The target was YkhA, a putative acyl-CoA thioester hydrolase from Bacillales, modelled with this sequence: MSLTPKKPAESQVEMADIILPAQTNALGTIFGGEVMSYVDRIASIAASRHSGQSVVTASFDSLDFLSPIRLGEVILLRAVVTWTGRTSMEIMVTIEAENSRTGERRVTGVSFLTFVAVDHAGRPVEVPPLEPETDAEKYQFELAKDRAAHRKQRREKFVY

The starting design was a 64-residue minibinder: MSRRLRRERRKFRRVYRRFRRALERHGLAPRYTDEQIENFAAAPFFNPEYRGGKAFEKAVLAGR

Modelled complex:
Amino acid sequence: MSLTPKKPAESQVEMADIILPAQTNALGTIFGGEVMSYVDRIASIAASRHSGQSVVTASFDSLDFLSPIRLGEVILLRAVVTWTGRTSMEIMVTIEAENSRTGERRVTGVSFLTFVAVDHAGRPVEVPPLEPETDAEKYQFELAKDRAAHRKQRREKFVY
Amino acid sequence: MSRRLRRERRKFRRVYRRFRRALERHGLAPRYTDEQIENFAAAPFFNPEYRGGKAFEKAVLAGR
Repeated sequence: MSLTPKKPAESQVEMADIILPAQTNALGTIFGGEVMSYVDRIASIAASRHSGQSVVTASFDSLDFLSPIRLGEVILLRAVVTWTGRTSMEIMVTIEAENSRTGERRVTGVSFLTFVAVDHAGRPVEVPPLEPETDAEKYQFELAKDRAAHRKQRREKFVY
Repeated sequence: MSRRLRRERRKFRRVYRRFRRALERHGLAPRYTDEQIENFAAAPFFNPEYRGGKAFEKAVLAGR
């Protein structure tokens, strides 16, 4: 009575956009809130593809920046499901900046988010198990198990 | 852990050490926790070009 497992490649999402003046401060650096919006949207697509359901963001577990993204650069994002619980999914988002003239790319951030699949009434529903395919995916899934266990342990400490 | 998973662990740890060294060389290591460095070290999982030390140096310099 289990859902058919899905491979990370079945739900992976990539997007690109160019940074416009309205998204930047006076120095031409994109606002962090704009990056968070890109991250949340691409992650929700990956979660929806994996689950086949509507999804809600349960948490931004982390969002870490290495460098600013500037006006006229291309923001590139890739979202991958890295772990599944019963109704929940961890999504990793890699954020890059690309120089639009030279095509040079650099990682500028990484984020981990948790999504929950929901039905029309907003109740959690089961998601397919993740089936890592490559050796690299299998190792990343092992690391994700540790992250998920840490998140659960933190929640349990917050009781009372 | 299987032989293949141990090989992937070694690759990951090599990337982690390269990234940490780049941060240290530029005086940026105190900005980041070990967990954050691990998260950044996952980038080559999706972006193989970051397996080289030059790519991490460039990413770190862009943040200065």

The site spanned a target helix and a neighbouring group of strands. The binder's first helix lay along the target's D135, Y139 and L143, while its second covered a largely nonpolar patch including V80, M92, V110 and F112. The target's D64, F65 and L66 lined one side, and E96 and E104 offered polar contacts. All structures and binding outcomes here were computed predictions, not measurements.

## Candidate 1: R9Y, Y32W and Q36R

In the presence of R9Y, Y32W and Q36R, predicted binding fell far below that of the starting design, and no reliable pose emerged. R9 had rested on the target's Y139. Y32, in a loop, had hydrogen-bonded to the target's F65 backbone, and Q36, in the second helix, to its D64. Larger side chains may have disturbed these bonds, but no single replacement could be blamed.

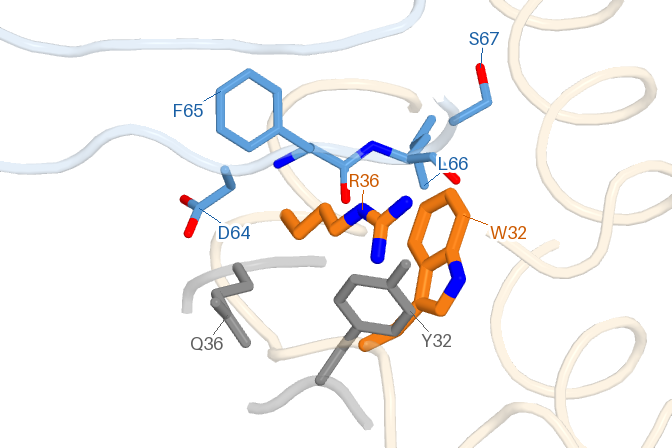
Q36R and Y32W overlaid on the earlier pose near target D64, F65 and L66, with old side chains gray, new ones orange and target residues blue. Throughout, dashed lines are the polar contacts of just the one model drawn; the text counts only contacts that most of the models share.

## Candidate 2: A42N, F46E and K58L

Together, A42N, F46E and K58L sharply weakened predicted affinity and left the pose uncertain. A42 and F46, in the second helix, had both lain against the target's M92, while K58, in the third, had formed a salt bridge with its E104. Putting polar groups on a nonpolar patch and removing an ion pair were both plausible costs.

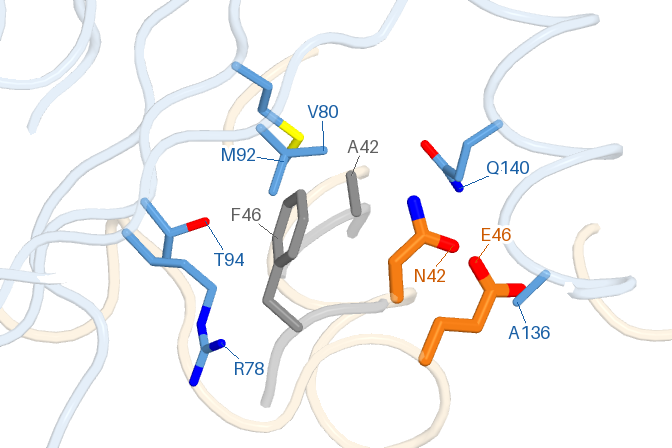
F46E and A42N overlaid on the earlier pose near target V80, M92 and T94.

## Candidate 3: E8Y

With E8Y on the binder, modelled binding was down against the starting design. Tyrosine kept this first-helix position's contacts with the target's D135, A136 and Y139 and removed a negative charge beside D135. Elsewhere, some contacts formed, but the binder's F12 left the target's L143 and its F45 left Q140. The ring may have shifted how the helices sat.

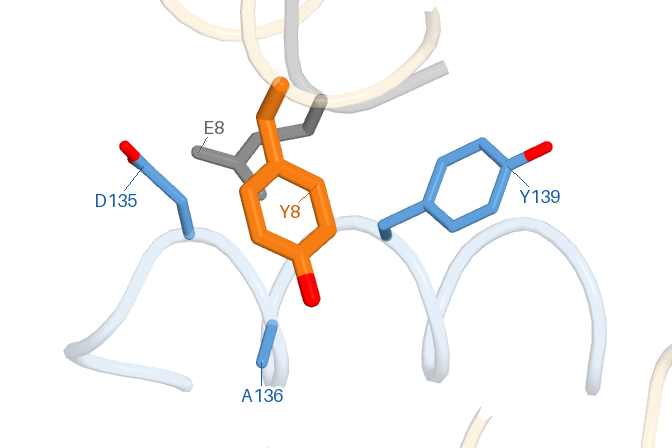
E8Y beside target D135, A136 and Y139.

## Candidate 4: N39F

In the presence of N39F, expected binding was greatly diminished. N39, in the second helix, had touched the target's F112. An aromatic partner might seem suitable there, yet the complex could no longer be placed with confidence, suggesting too little room for a ring.

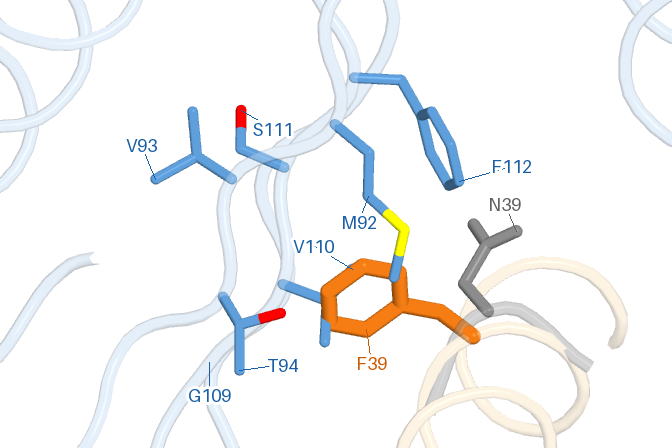
N39F overlaid on the earlier pose near target M92, V110 and F112.

## Candidate 5: R4E

R4E improved predicted affinity, and this candidate became the current lead. Near the start of the first helix, arginine had formed a salt bridge with the target's D135; glutamate stayed against D135 without one. The contacts did not explain the gain. Possibly glutamate suited the beginning of an arginine-rich helix, easing repulsion within the binder.

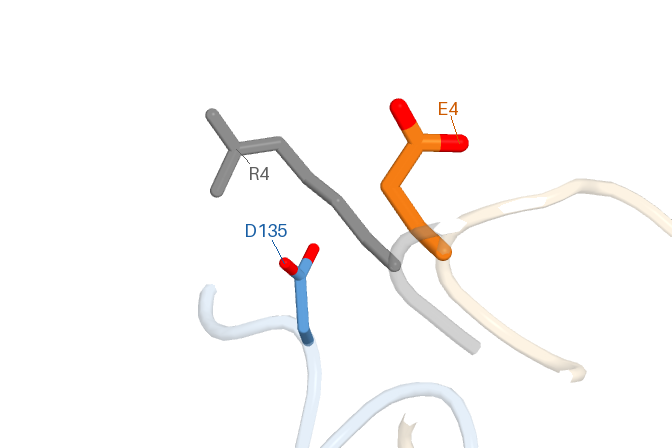
R4E beside target D135.

## Candidate 6: G52A

G52A on the binder left computed binding far below the current lead, with no dependable pose. This loop glycine had made no lasting contact with the target. Glycine can adopt backbone angles that alanine resists, so the loop's shape may have depended on it.

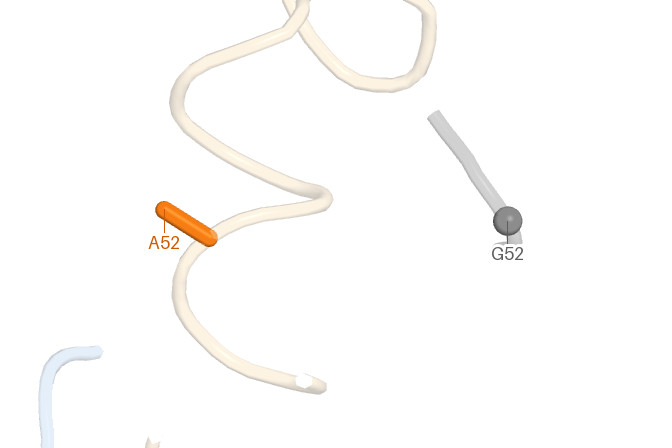
G52A overlaid on the earlier pose, with no target residue close enough to draw.

## Candidate 7: E8Y alongside E4

When E8Y was added to the current lead, predicted binding was much diminished. Tyrosine again met the target's D135, A136 and Y139, and the binder's F45 again left the target's Q140. This time the binder's E4 also parted from D135. In both backgrounds, relieving an apparent charge conflict seemed not to repay the disturbance from a bulkier residue.

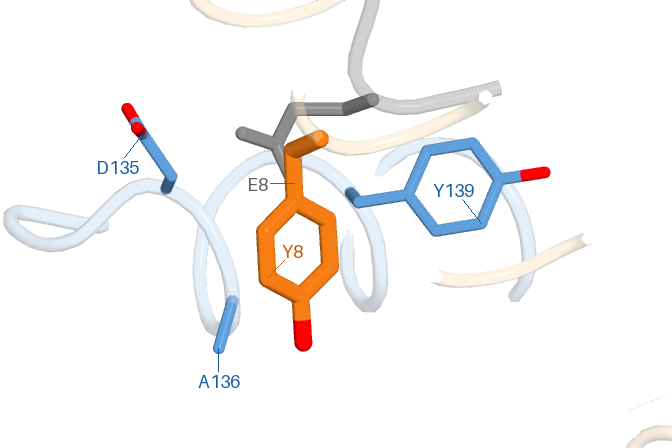
E8Y next to target D135, A136 and Y139.

## Candidate 8: A62T

A62T weakened modelled affinity relative to the current lead. The third-helix alanine had only grazed the target's S67, R70 and R106, and threonine held no consistent contact. So small a change in contacts explained little, although threonine's branched side chain is generally less comfortable in a helix.

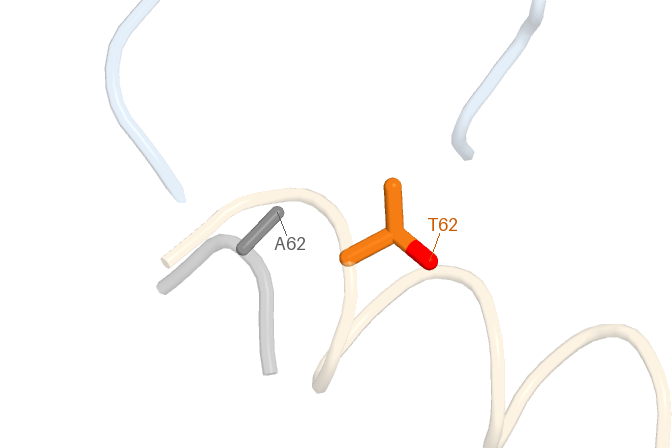
A62T with the old binder overlaid on the new pose and no target residue near enough to draw.

## Candidate 9: G63A

With G63A on the binder, predicted binding was about level with the current lead, which was retained. At the end of the third helix, glycine had brushed the target's L66 and S67, whereas alanine settled against L66. The binder's Y32 meanwhile lost its hydrogen bond to the target's F65 backbone, perhaps cancelling the benefit.

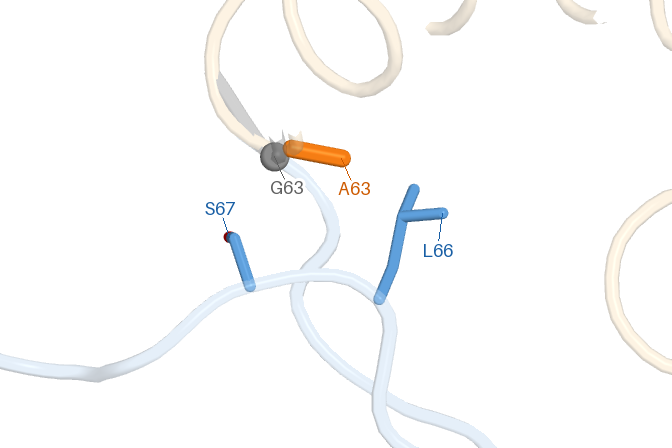
G63A beside target L66 and S67.

## Candidate 10: E4I

In the presence of E4I, computed binding dropped steeply. Isoleucine touched the target's D135 just as glutamate had, so the contacts gave no explanation. Both arginine and glutamate are flexible, charged and at home in a helix, and a branched, nonpolar residue may have been less suited to this polar spot.

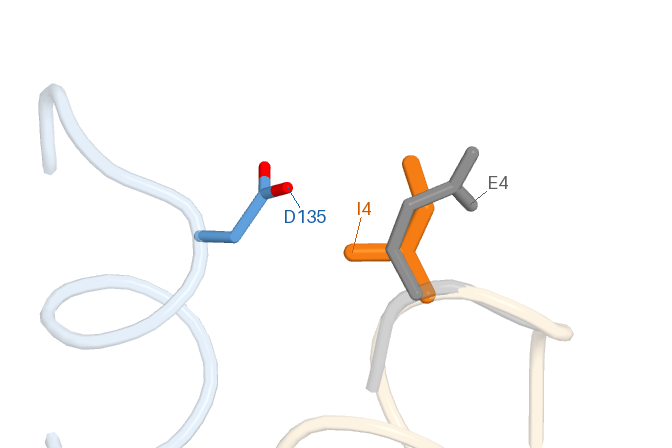
E4I beside target D135.

## Candidate 11: R9Y

R9Y alone greatly weakened predicted affinity. The new first-helix ring lay against the target's Y139, as arginine had, and the contacts left the loss unexplained. Pairing two aromatic residues was no guarantee of a better fit, and this replacement may also have contributed to the outcome of candidate 1.

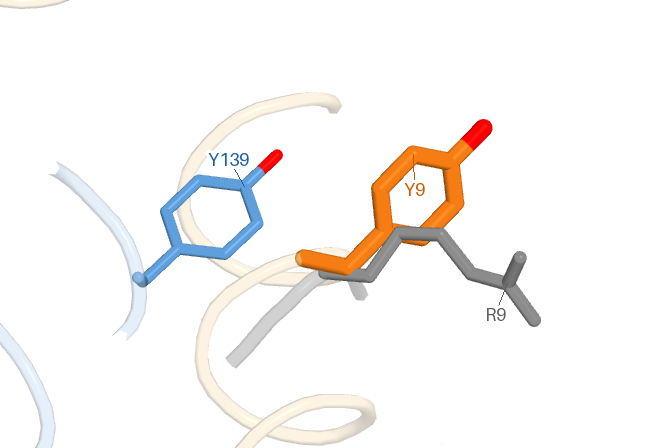
R9Y beside target Y139.

## Candidate 12: R9E, G52A and A59E

With R9E, G52A and A59E on the binder, expected binding was far below the current lead, and no trustworthy pose remained. R9 had contacted the target's Y139, and A59, in the third helix, had skimmed its L66, R106 and V107. Since G52A alone had produced a similar result, little could be inferred about either glutamate.

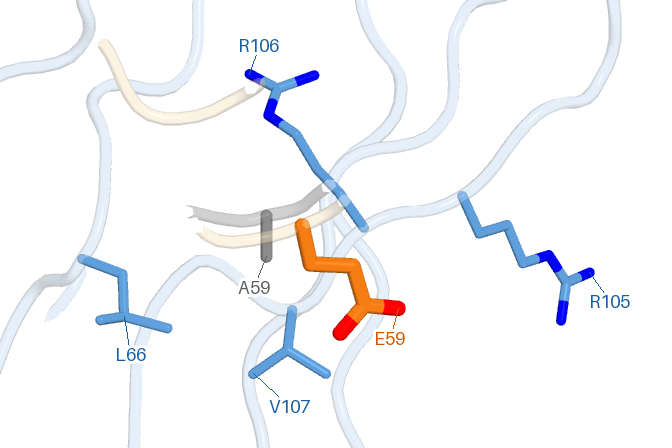
A59E near target L66, R106 and V107.

## Candidate 13: F45Q

In the presence of F45Q, modelled binding was severely diminished and the pose became uncertain. F45 had reached from the second helix to Q140 on the target's helix. Glutamine could in principle hydrogen-bond there, but the broad, nonpolar face of the ring apparently mattered more.

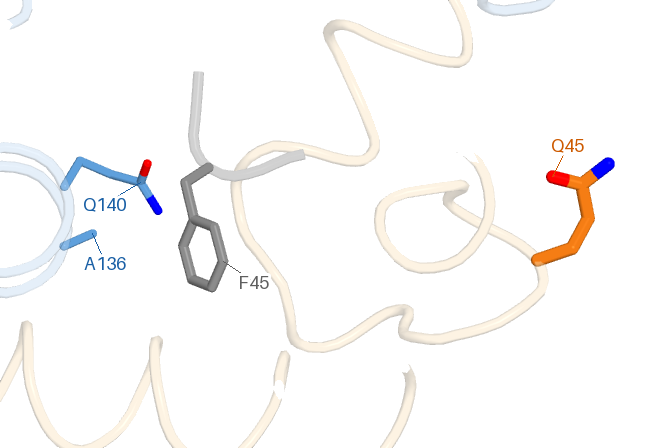
F45Q overlaid on the earlier pose near target A136 and Q140.

## Candidate 14: R9E, A43L and F56M

R9E, A43L and F56M together improved predicted affinity, and all three passed into the new lead. In the second helix, A43 had scarcely reached the target's T94 and V110, whereas leucine packed against T94 and V107, plausibly filling spare space. E9 kept the contact with the target's Y139, and M56, in the third helix, gave up a marginal one with V107. The binder's F45 also met the target's A136. Leucine offered the clearest rationale, but its contribution was never isolated.

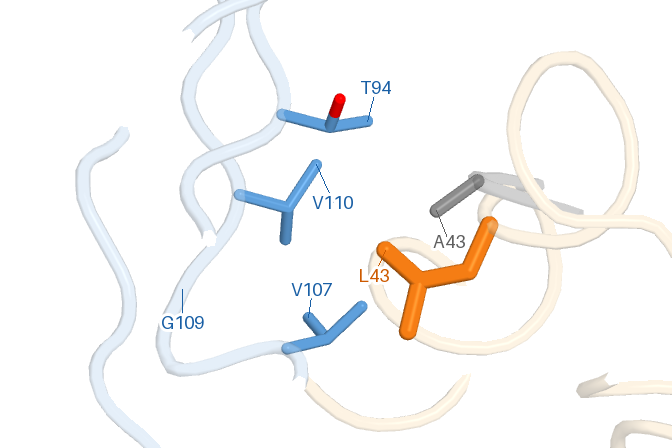
A43L among target T94, V107, G109 and V110.

## Candidate 15: F46L

F46L on the binder raised computed binding above the current lead and was carried forward. Phenylalanine had covered the target's V80 and M92, with a backbone hydrogen bond to R78. Leucine kept these interactions and added the target's Q12, R78, A79 and T94 as packing partners, while the binder's N47 gained a hydrogen bond to T94. The smaller, still nonpolar side chain probably nestled more closely into the strands.

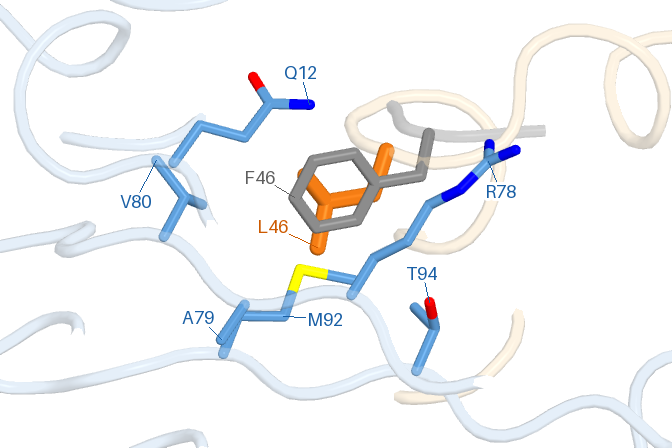
F46L among target Q12, R78, A79, V80, M92 and T94.

## Candidate 16: Y32Q

In the presence of Y32Q, predicted binding fell far short of the current lead. Tyrosine had hydrogen-bonded to the target's F65 backbone and leaned on L66; glutamine only grazed F65. Despite new contacts elsewhere, the binder's F40 lost the target's F65, and its L46 lost packing with Q12 and R78. Tyrosine's reach and ring seemed to steady the wider interface.

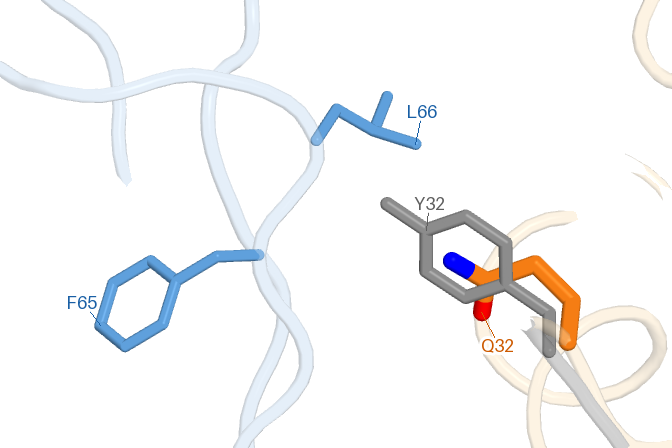
Y32Q beside target F65 and L66.

## Candidate 17: F40H

F40H greatly weakened expected affinity, and the lead was unchanged. From the second helix, phenylalanine had fitted among the target's D64, F65, L66, G109 and V110. Histidine lost F65 and G109, and the binder's A42 and F45 shed contacts too. A smaller, more polar ring probably filled this largely nonpolar hollow less well.

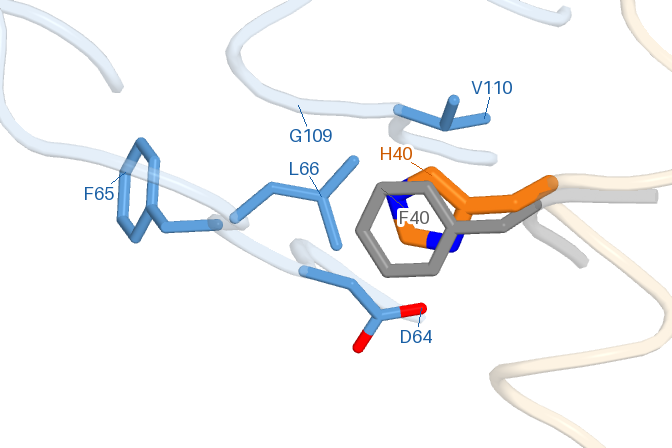
F40H among target D64, F65, L66, G109 and V110.

## What the predictions favored

The best design overall was candidate 15, which carried R4E, R9E, A43L, F46L and F56M. It had a confidently modelled interface and was predicted to bind far better than the starting design.

Its sequence was: MSRELRREERKFRRVYRRFRRALERHGLAPRYTDEQIENFAALPFLNPEYRGGKAMEKAVLAGR

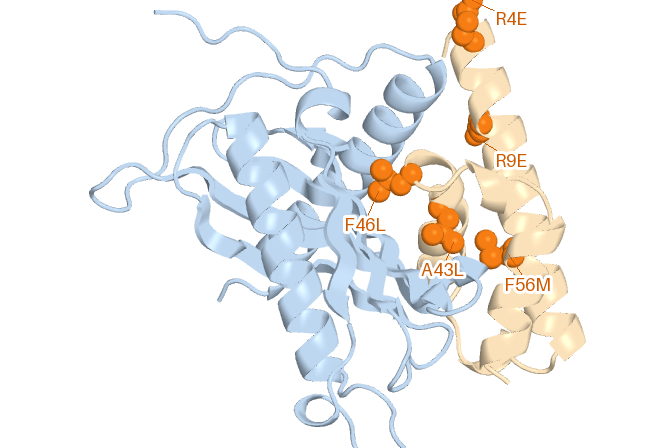
The whole final complex, with the target pale blue, the binder pale orange and side chains that differ from the start as orange spheres.

The predictions favored a second helix with closely fitted nonpolar side chains: phenylalanine at binder position 40 by the target's L66 and V110, phenylalanine at 45 by Q140, and leucine at 46 over V80 and M92. Leucine at 43, against the target's T94 and V107, was supported only as part of a group.

Around this core, they favored the binder's Y32 for both packing and a hydrogen bond to the target's F65 backbone, and a compact residue at 39, where asparagine ended up hydrogen-bonded to the target's D64. The binder's Q36, N47, Y50 and K58 supplied further polar links to the target's D64, T94, E96 and E104, though none was tested alone. Along the target's helix, the preferred design had glutamate at binder positions 4, 8 and 9, despite the nearby acidic D135.

The predictions argued against new aromatic rings at binder positions 8, 9 and 39, more polar residues at 40 and 45, and isoleucine at 4. They also favored leaving the binder's G52 and A62 in place, although these made little or no contact with the target.